# Substitutions in a minibinder against the NPH3 domain of At3g49900

The surface this binder covers is a mostly helical patch on the NPH3 domain of At3g49900, a BTB/POZ domain-containing protein from Arabidopsis thaliana. It mixes aliphatic and aromatic side chains with charged ones, and the 64-residue minibinder lays three strands and their neighbouring loops across it. All structures and outcomes here are computed predictions of interface quality, untested by experiment.

Target sequence: LPAGDFNVVADAVQQRFPRHDLLYRIVDAYVKEHDGEMTEEEKVQICNSIDCDKLSPPLLLHAVQNPKMPLRFIVRAMLQEQLN

Starting binder: QRRRRRRSLALVILPASPGVYEVYVKIGSRTLAFAANAETDEELEEEKEYDDSVFQAAAFAAAQ

Predicted starting complex, target first:
Amino acid sequence: LPAGDFNVVADAVQQRFPRHDLLYRIVDAYVKEHDGEMTEEEKVQICNSIDCDKLSPPLLLHAVQNPKMPLRFIVRAMLQEQLN
Amino acid sequence: QRRRRRRSLALVILPASPGVYEVYVKIGSRTLAFAANAETDEELEEEKEYDDSVFQAAAFAAAQ
């Protein structure tokens, strides 16, 4: 099921996997591949699909330290790390 | 005219064994593959970069 829209991919992954580790890895690769081509708002929109309370501890730590992610997402990850 | 082509994203998910899926993601010109357990999701296999023919084969298999 090819898609030019990130939301279709995110929905497919979320339907199959209760944790968001795979979704996070896909987003990370996507943002990295399109570095310099995405606005900050576009990055925020695709990161909104990730529920930080569904990330494993290693990936949550990775997210907190990920310089390619928008600040809003990093703050969400930091807050989730405090709750864990 | 070609604006959308620069940000192509496609996904194929194939069952591999009980509760485990092979996931192929095409991001622009790259193909990445993961093995993911839907029940635990704890130890994702390291993503690997593959040739586009791998993605096309996975897409064909999924259409069967």

Each mutant is made from the running best and compared with it, beginning with the starting binder. Target residues are always marked as such; all others are the binder's.

## Strand 3 and the loop beyond it

The first mutant has serine in place of Ala10, leucine in place of Ala16, valine in place of Ala36 and glycine in place of Asp41. Ala10 and Ala16, on strand 1, have no stable target contact. Ala36 on strand 3 rests against target Phe17, and Asp41 in the following loop against target Arg19.

With these in place, the binder appears in the model to outbind the running best, so all four are carried forward. The pose shifts: Val36 stays on target Phe17, Gly41 grazes target Phe17, Asp21 and Leu22, and Ser10 brushes target Val9. Leu9 reaches target Ile26 and Glu43 pairs with target Arg25, while Val23 and Ala38 leave target Phe17. Glycine may let the loop settle while removing a negative charge near target Asp21, but no single substitution can be credited.

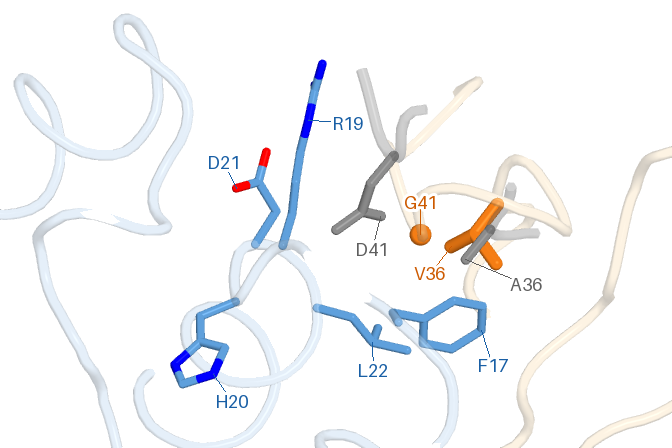
Glycine in place of Asp41 and valine in place of Ala36, with old side chains gray, new ones orange, and target Phe17, Arg19, His20, Asp21 and Leu22 blue. Throughout, dashed lines are the polar contacts of just the one model drawn; the text follows the consensus of the predictions, so the two can differ.

Next comes glutamate in place of both Asp52 and Ala61, helix residues with no lasting hold on the target. In silico, this variant's affinity is on par with the running best, which stays as it is. Neither glutamate engages the target. Elsewhere, Arg3 and Arg5 gain salt bridges to target Glu37 and Glu42 respectively, and Arg30 loses one to target Glu33.

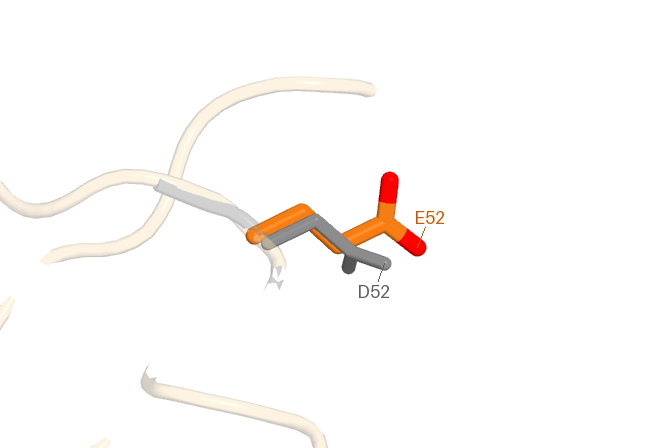
Glutamate in place of Asp52, with no target residue near enough to draw.

Another mutant puts aspartate in place of Leu32, which grazes target Ala29 from strand 3, and glutamine in place of the loop's Glu42, which forms a salt bridge with target Arg19. If the binder takes these on, its engagement is expected to be severely impaired, so they are dropped. No reliable pose emerges. A charge beside the nonpolar face and the loss of an ion pair are both plausible causes.

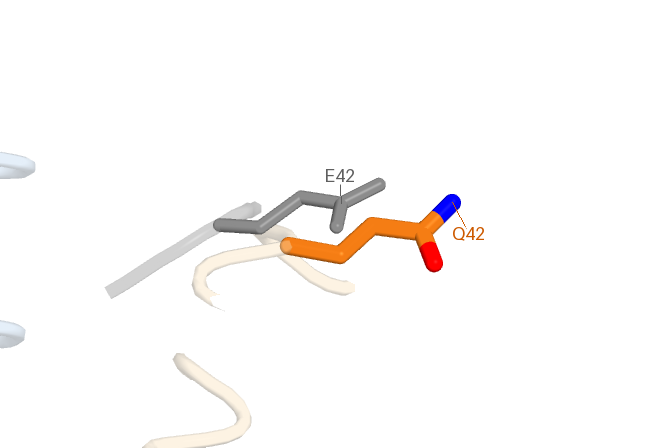
Glutamine in place of Glu42, with the old binder overlaid on the new pose and no target residue in range.

## The N-terminal loop and the first two strands

Here the only change is aspartate in place of Arg2, an N-terminal residue without a consistent target contact. With it in place, the binder is predicted to outbind the running best, and Asp2 is kept. It makes no steady contact either, so the contacts don't explain the gain.

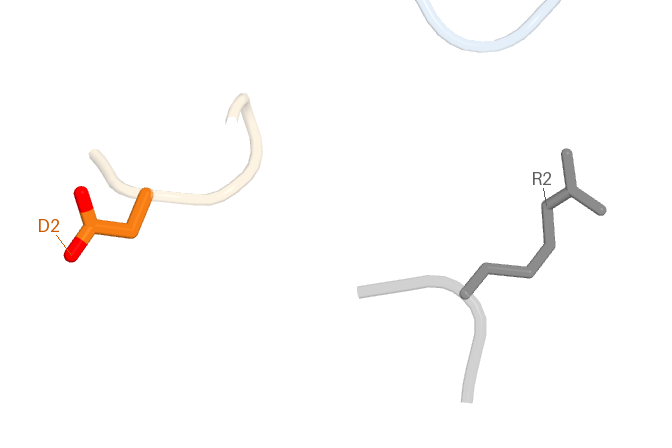
Aspartate in place of Arg2, with the old binder overlaid on the new pose and no target residue in range.

Now take tyrosine in place of Leu9 and tryptophan in place of Tyr21. Leu9 on strand 1 sits among target Phe6, Val9, Ile26 and Tyr30, while Tyr21 on strand 2 leans on target Phe17. Computed affinity falls far below the running best, and the pair is discarded. The model cannot place the binder with confidence. Both side chains grow, so crowding at either site could be responsible.

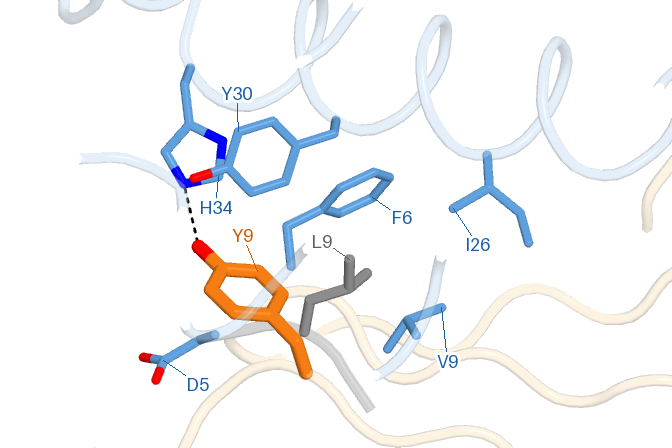
Tyrosine in place of Leu9, with target Asp5, Phe6, Val9, Ile26, Tyr30 and His34.

## The loop at target Arg25 and the nearby sheet

This mutant has leucine in place of Glu43 and proline in place of Glu47, two loop residues that each form a salt bridge with target Arg25. If the binder takes on both, its predicted engagement is enhanced, making this the running best. Leu43 lies against target Asp21 and Arg25, Pro47 also meets that arginine, and Glu46 takes over the salt bridge. Arginine has a hydrocarbon stem as well as a charged tip, so the pair probably adds nonpolar packing while the charge stays matched.

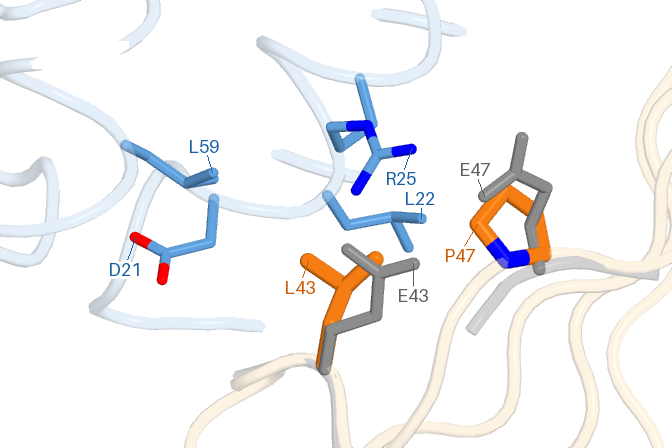
Leucine in place of Glu43 and proline in place of Glu47, with target Asp21, Leu22, Arg25 and Leu59.

Next are arginine in place of Asp2, proline in place of Leu16 on strand 1, and arginine and proline in place of Ala33 and Ala35 on strand 3. None of the old residues holds a target contact. With these in place, the modelled binder underperforms the running best by a wide margin, and none is kept.

The new residues also stay off the target. Arg7 loses its hydrogen bond to target Glu37, Ile13 leaves target Arg16 and Leu43 leaves target Asp21, although Ser10 and Tyr21 gain hydrogen bonds to target Ala3 and Arg16 respectively. Proline lacks the backbone NH used in strand pairing, so the sheet may suffer; giving up Asp2 may also contribute.

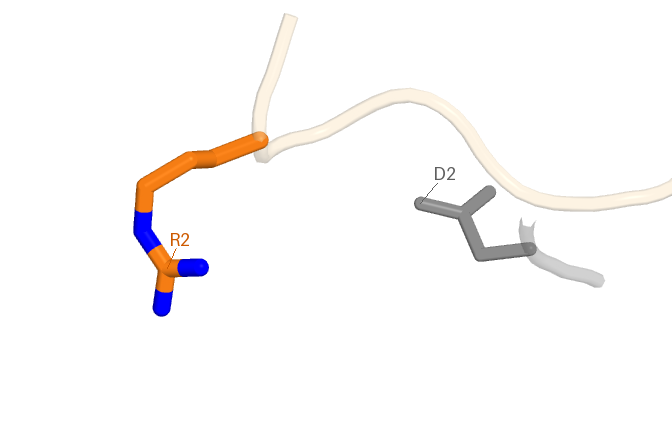
Arginine in place of Asp2, with the old binder overlaid on the new pose and no target residue in range.

## Strand 1 and the loops around the sheet

One mutant combines isoleucine in place of both Leu9 and Leu43, lysine in place of Arg30, and asparagine in place of Thr40. Leu9 now contacts target Asp5, Phe6, Val9 and Tyr30, and Arg30 on strand 3 pairs with target Glu33. In the loop, Thr40 shares a backbone hydrogen bond with target Arg19, and Leu43 covers target Asp21 and Arg25.

In silico, affinity is level with the running best, which stands. All those contacts survive, as suits such conservative changes. Ile9 adds a backbone hydrogen bond to target Asp5, Asn40 meets target Pro18, and Arg6 takes over Arg7's polar links to target Glu37 and Glu42.

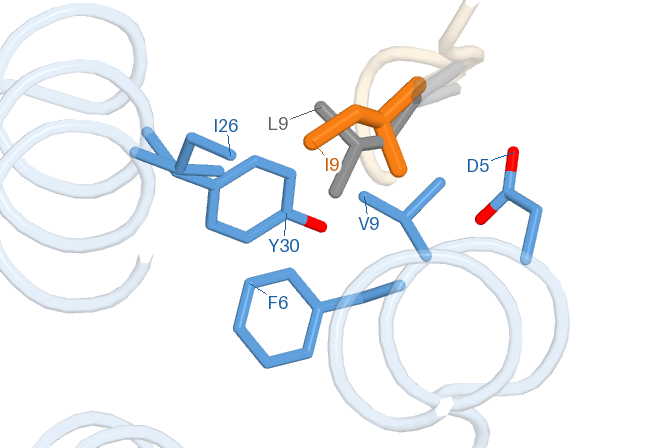
Isoleucine in place of Leu9, with target Asp5, Phe6, Val9, Ile26 and Tyr30.

Asparagine in place of Thr40, the backbone partner of target Arg19, returns alongside phenylalanine in place of Arg7. That loop arginine lies on target His34 and Met38, hydrogen-bonds to the backbone of target Glu37 and pairs with target Glu42. Engagement is expected to be preserved, and the running best is unchanged. Phe7 touches target Leu1, Pro2, His34, Glu37 and Met38, with a backbone hydrogen bond to target Tyr30, while Asn40 keeps its backbone link. Broader packing may offset the lost salt bridge.

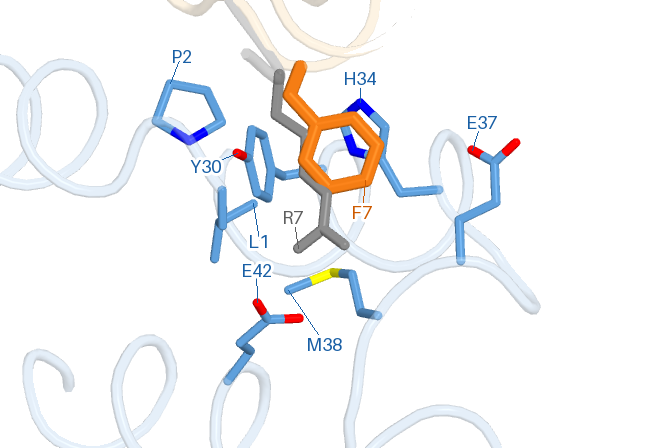
Phenylalanine in place of Arg7, with target Leu1, Pro2, Tyr30, His34, Glu37, Met38 and Glu42.

Then comes histidine in place of Leu9, amid target Asp5, Phe6, Val9 and Tyr30, with glutamate in place of Thr40, beside target Arg19. With both in place, the binder is predicted to fall far short of the running best and is set aside. It has no dependable pose. A polar ring may fit this largely nonpolar site poorly, consistent with the Tyr9 and Ile9 mutants, but Glu40 could share the blame.

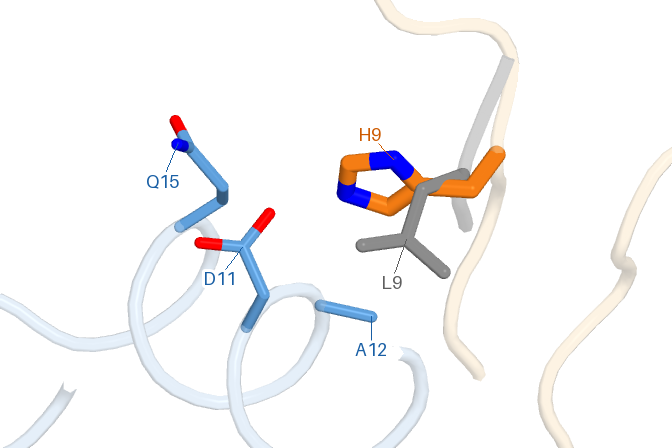
Histidine in place of Leu9, with the old binder overlaid on the new pose near target Asp11, Ala12 and Gln15.

Methionine in place of Ser29 alters the loop between strands 2 and 3, where serine only skims target Glu33. Computed affinity is on par with the running best, so serine stays. Met29 finds no stable partner, and new contacts elsewhere, including Arg5 with target Glu37 and Leu11 with target Leu1, bring no evident benefit.

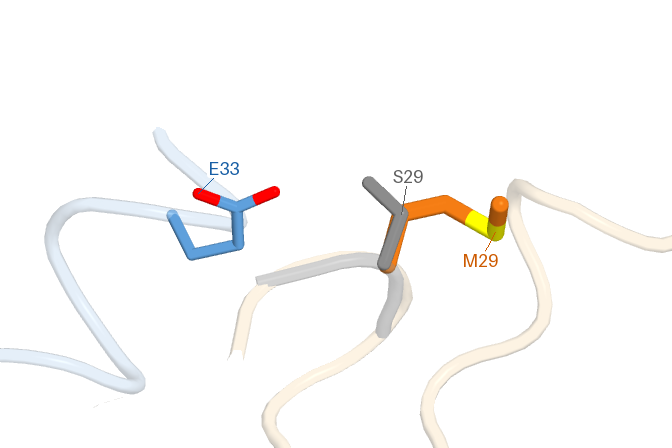
Methionine in place of Ser29, with target Glu33.

## Strand 2 and the contacting loops

This mutant has tyrosine in place of Ile27, Glu39 and Leu43, plus methionine in place of Thr40. Ile27 on strand 2 nestles against target Ala29, Tyr30 and Glu33, and the loop's Glu39 brushes target Arg16, Phe17 and Pro18. Thr40 bonds to target Arg19, and Leu43 covers target Asp21 and Arg25. If the binder takes these on, modelled engagement is badly impaired, and none is retained. The pose is uncertain. Added bulk may keep the surfaces apart, though this mutant cannot show where.

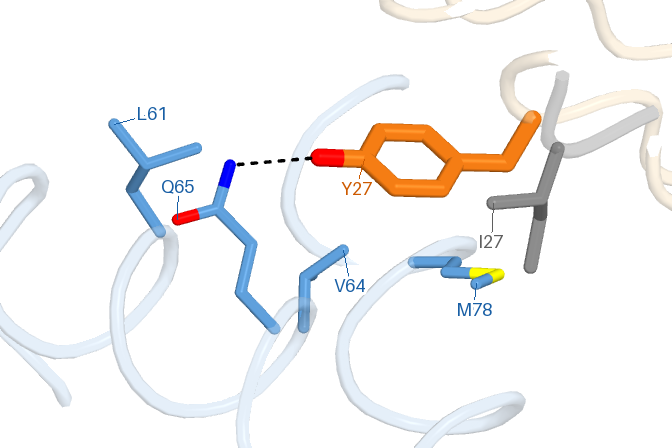
Tyrosine in place of Ile27, with the old binder overlaid on the new pose near target Leu61, Val64, Gln65 and Met78.

A related set has leucine in place of Tyr21, asparagine in place of Ile27, glutamine in place of Thr40 and tyrosine in place of Leu43. Tyr21 rests on target Phe17, and the others have the contacts just described. The binder appears in the model to underperform the running best heavily, and the set is dropped. No trustworthy pose results. Putting a polar amide against target Ala29 and Tyr30 is one possible cause among several.

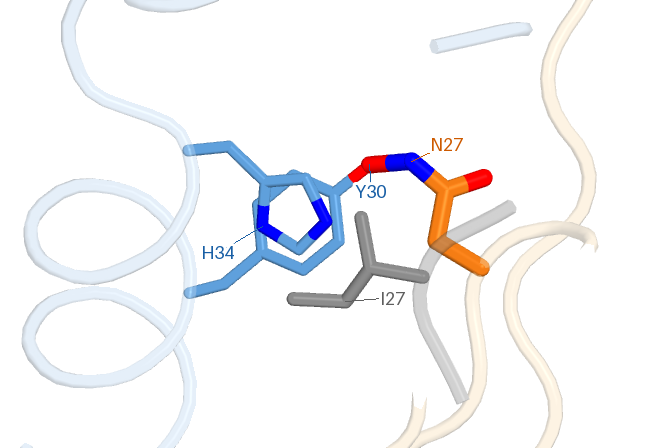
Asparagine in place of Ile27, with the old binder overlaid on the new pose near target Tyr30 and His34.

Next are glycine in place of Arg7, valine in place of Tyr21, leucine in place of Phe34 and aspartate in place of Leu43. Arg7 engages target His34, Glu37, Met38 and Glu42, and Tyr21 meets target Phe17. Phe34 on strand 3 spans target Leu22, Arg25 and Ile26, while Leu43 covers target Asp21 and Arg25.

In silico, affinity declines relative to the running best, which stands. Gly7 offers only a backbone hydrogen bond to target His34, Val21 and Leu34 make just glancing contacts, and Val25 and Val36 come off target Ile26 and Phe17 respectively. Asp43 pairs with target Arg25 and touches target Leu59, but sits near the like charge of target Asp21. Thinner packing and repulsion probably outweigh the gains.

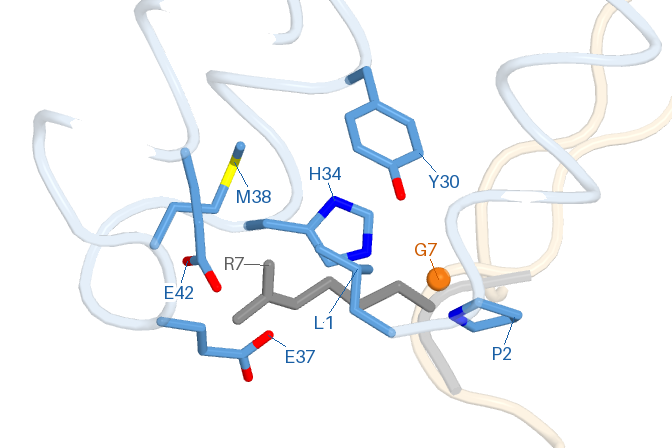
Glycine in place of Arg7, with target Leu1, Pro2, Tyr30, His34, Glu37, Met38 and Glu42.

Another mutant carries glutamate in place of Arg5, proline in place of Leu16, asparagine in place of Thr40 and isoleucine in place of Leu44. All but Leu16 lie in loops, and only Thr40 has a steady partner, target Arg19. With these, engagement is expected to be impaired, so they are left behind. Asn40 merely brushes target Pro18 and Arg19, without the backbone bond, and Leu43 trades target Asp21 for target Leu22. Since Asn40 is tolerated elsewhere, Pro16 is a likelier suspect, though it is never tested alone.

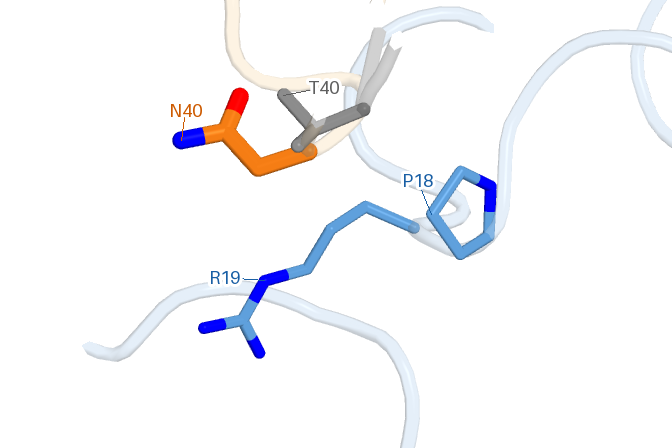
Asparagine in place of Thr40, with target Pro18 and Arg19.

Now consider tyrosine in place of Ile27 by itself, at the contact with target Ala29, Tyr30 and Glu33. With it in place, the binder is predicted to underperform the running best drastically, so isoleucine stays. The model finds no convincing pose. This substitution alone is enough for a large loss, plausibly because the ring cannot fit between the strand and the target helix.

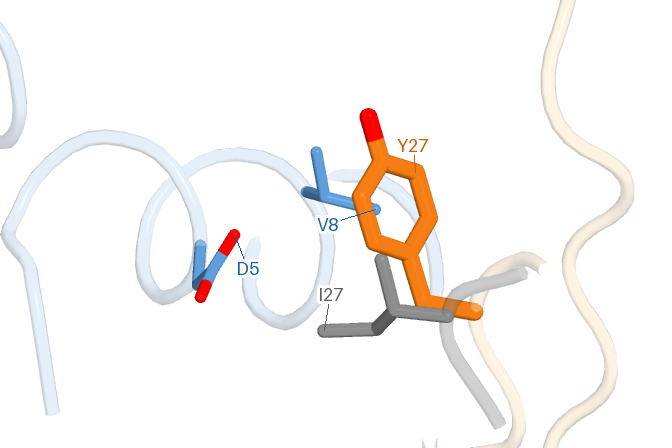
Tyrosine in place of Ile27, with the old binder overlaid on the new pose near target Asp5 and Val8.

## The interface as a whole

The overall best is the mutant that introduces Leu43 and Pro47, which also carries Asp2, Ser10, Leu16, Val36 and Gly41. It is predicted to bind far better than the starting binder, with a confidently modelled interface.

Final binder: QDRRRRRSLSLVILPLSPGVYEVYVKIGSRTLAFAVNAETGELLEEPKEYDDSVFQAAAFAAAQ

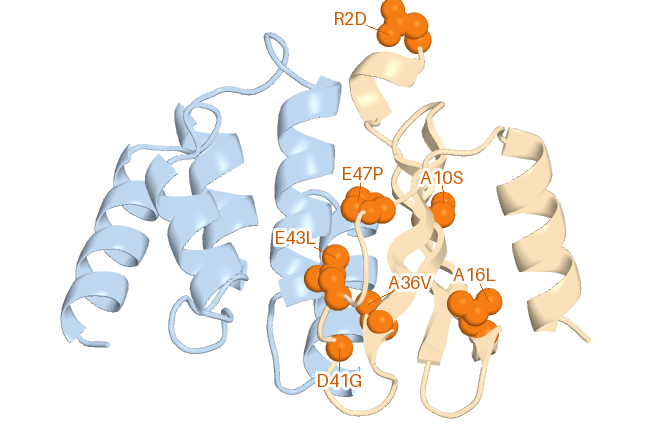
The whole final complex, with the target pale blue, the binder pale orange and side chains that differ from the start as orange spheres.

The predictions favor a largely nonpolar sheet face: leucine or isoleucine at position 9 against target Phe6, Val9 and Tyr30, and isoleucine at 27 against target Ala29 and Tyr30. The best design also has Tyr21 and Val36 on target Phe17, with Val23, Val25 and Phe34 covering target Leu22 and Ile26.

Around that core, they favor arginine or lysine at 30 for target Glu33, a backbone hydrogen bond from 40 to target Arg19, and nonpolar residues at 43 and 47 with Glu46 nearby for target Arg25. Position 7 accepts arginine or phenylalanine, and position 2 prefers aspartate to arginine for reasons unknown.

The clearest thing to avoid is tyrosine at 27. On the weaker evidence of combined substitutions, the predictions also disfavor rings at 9, asparagine at 27, prolines within strands, smaller side chains at 21 and 34, and aspartate at 32 together with loss of the binder's Glu42.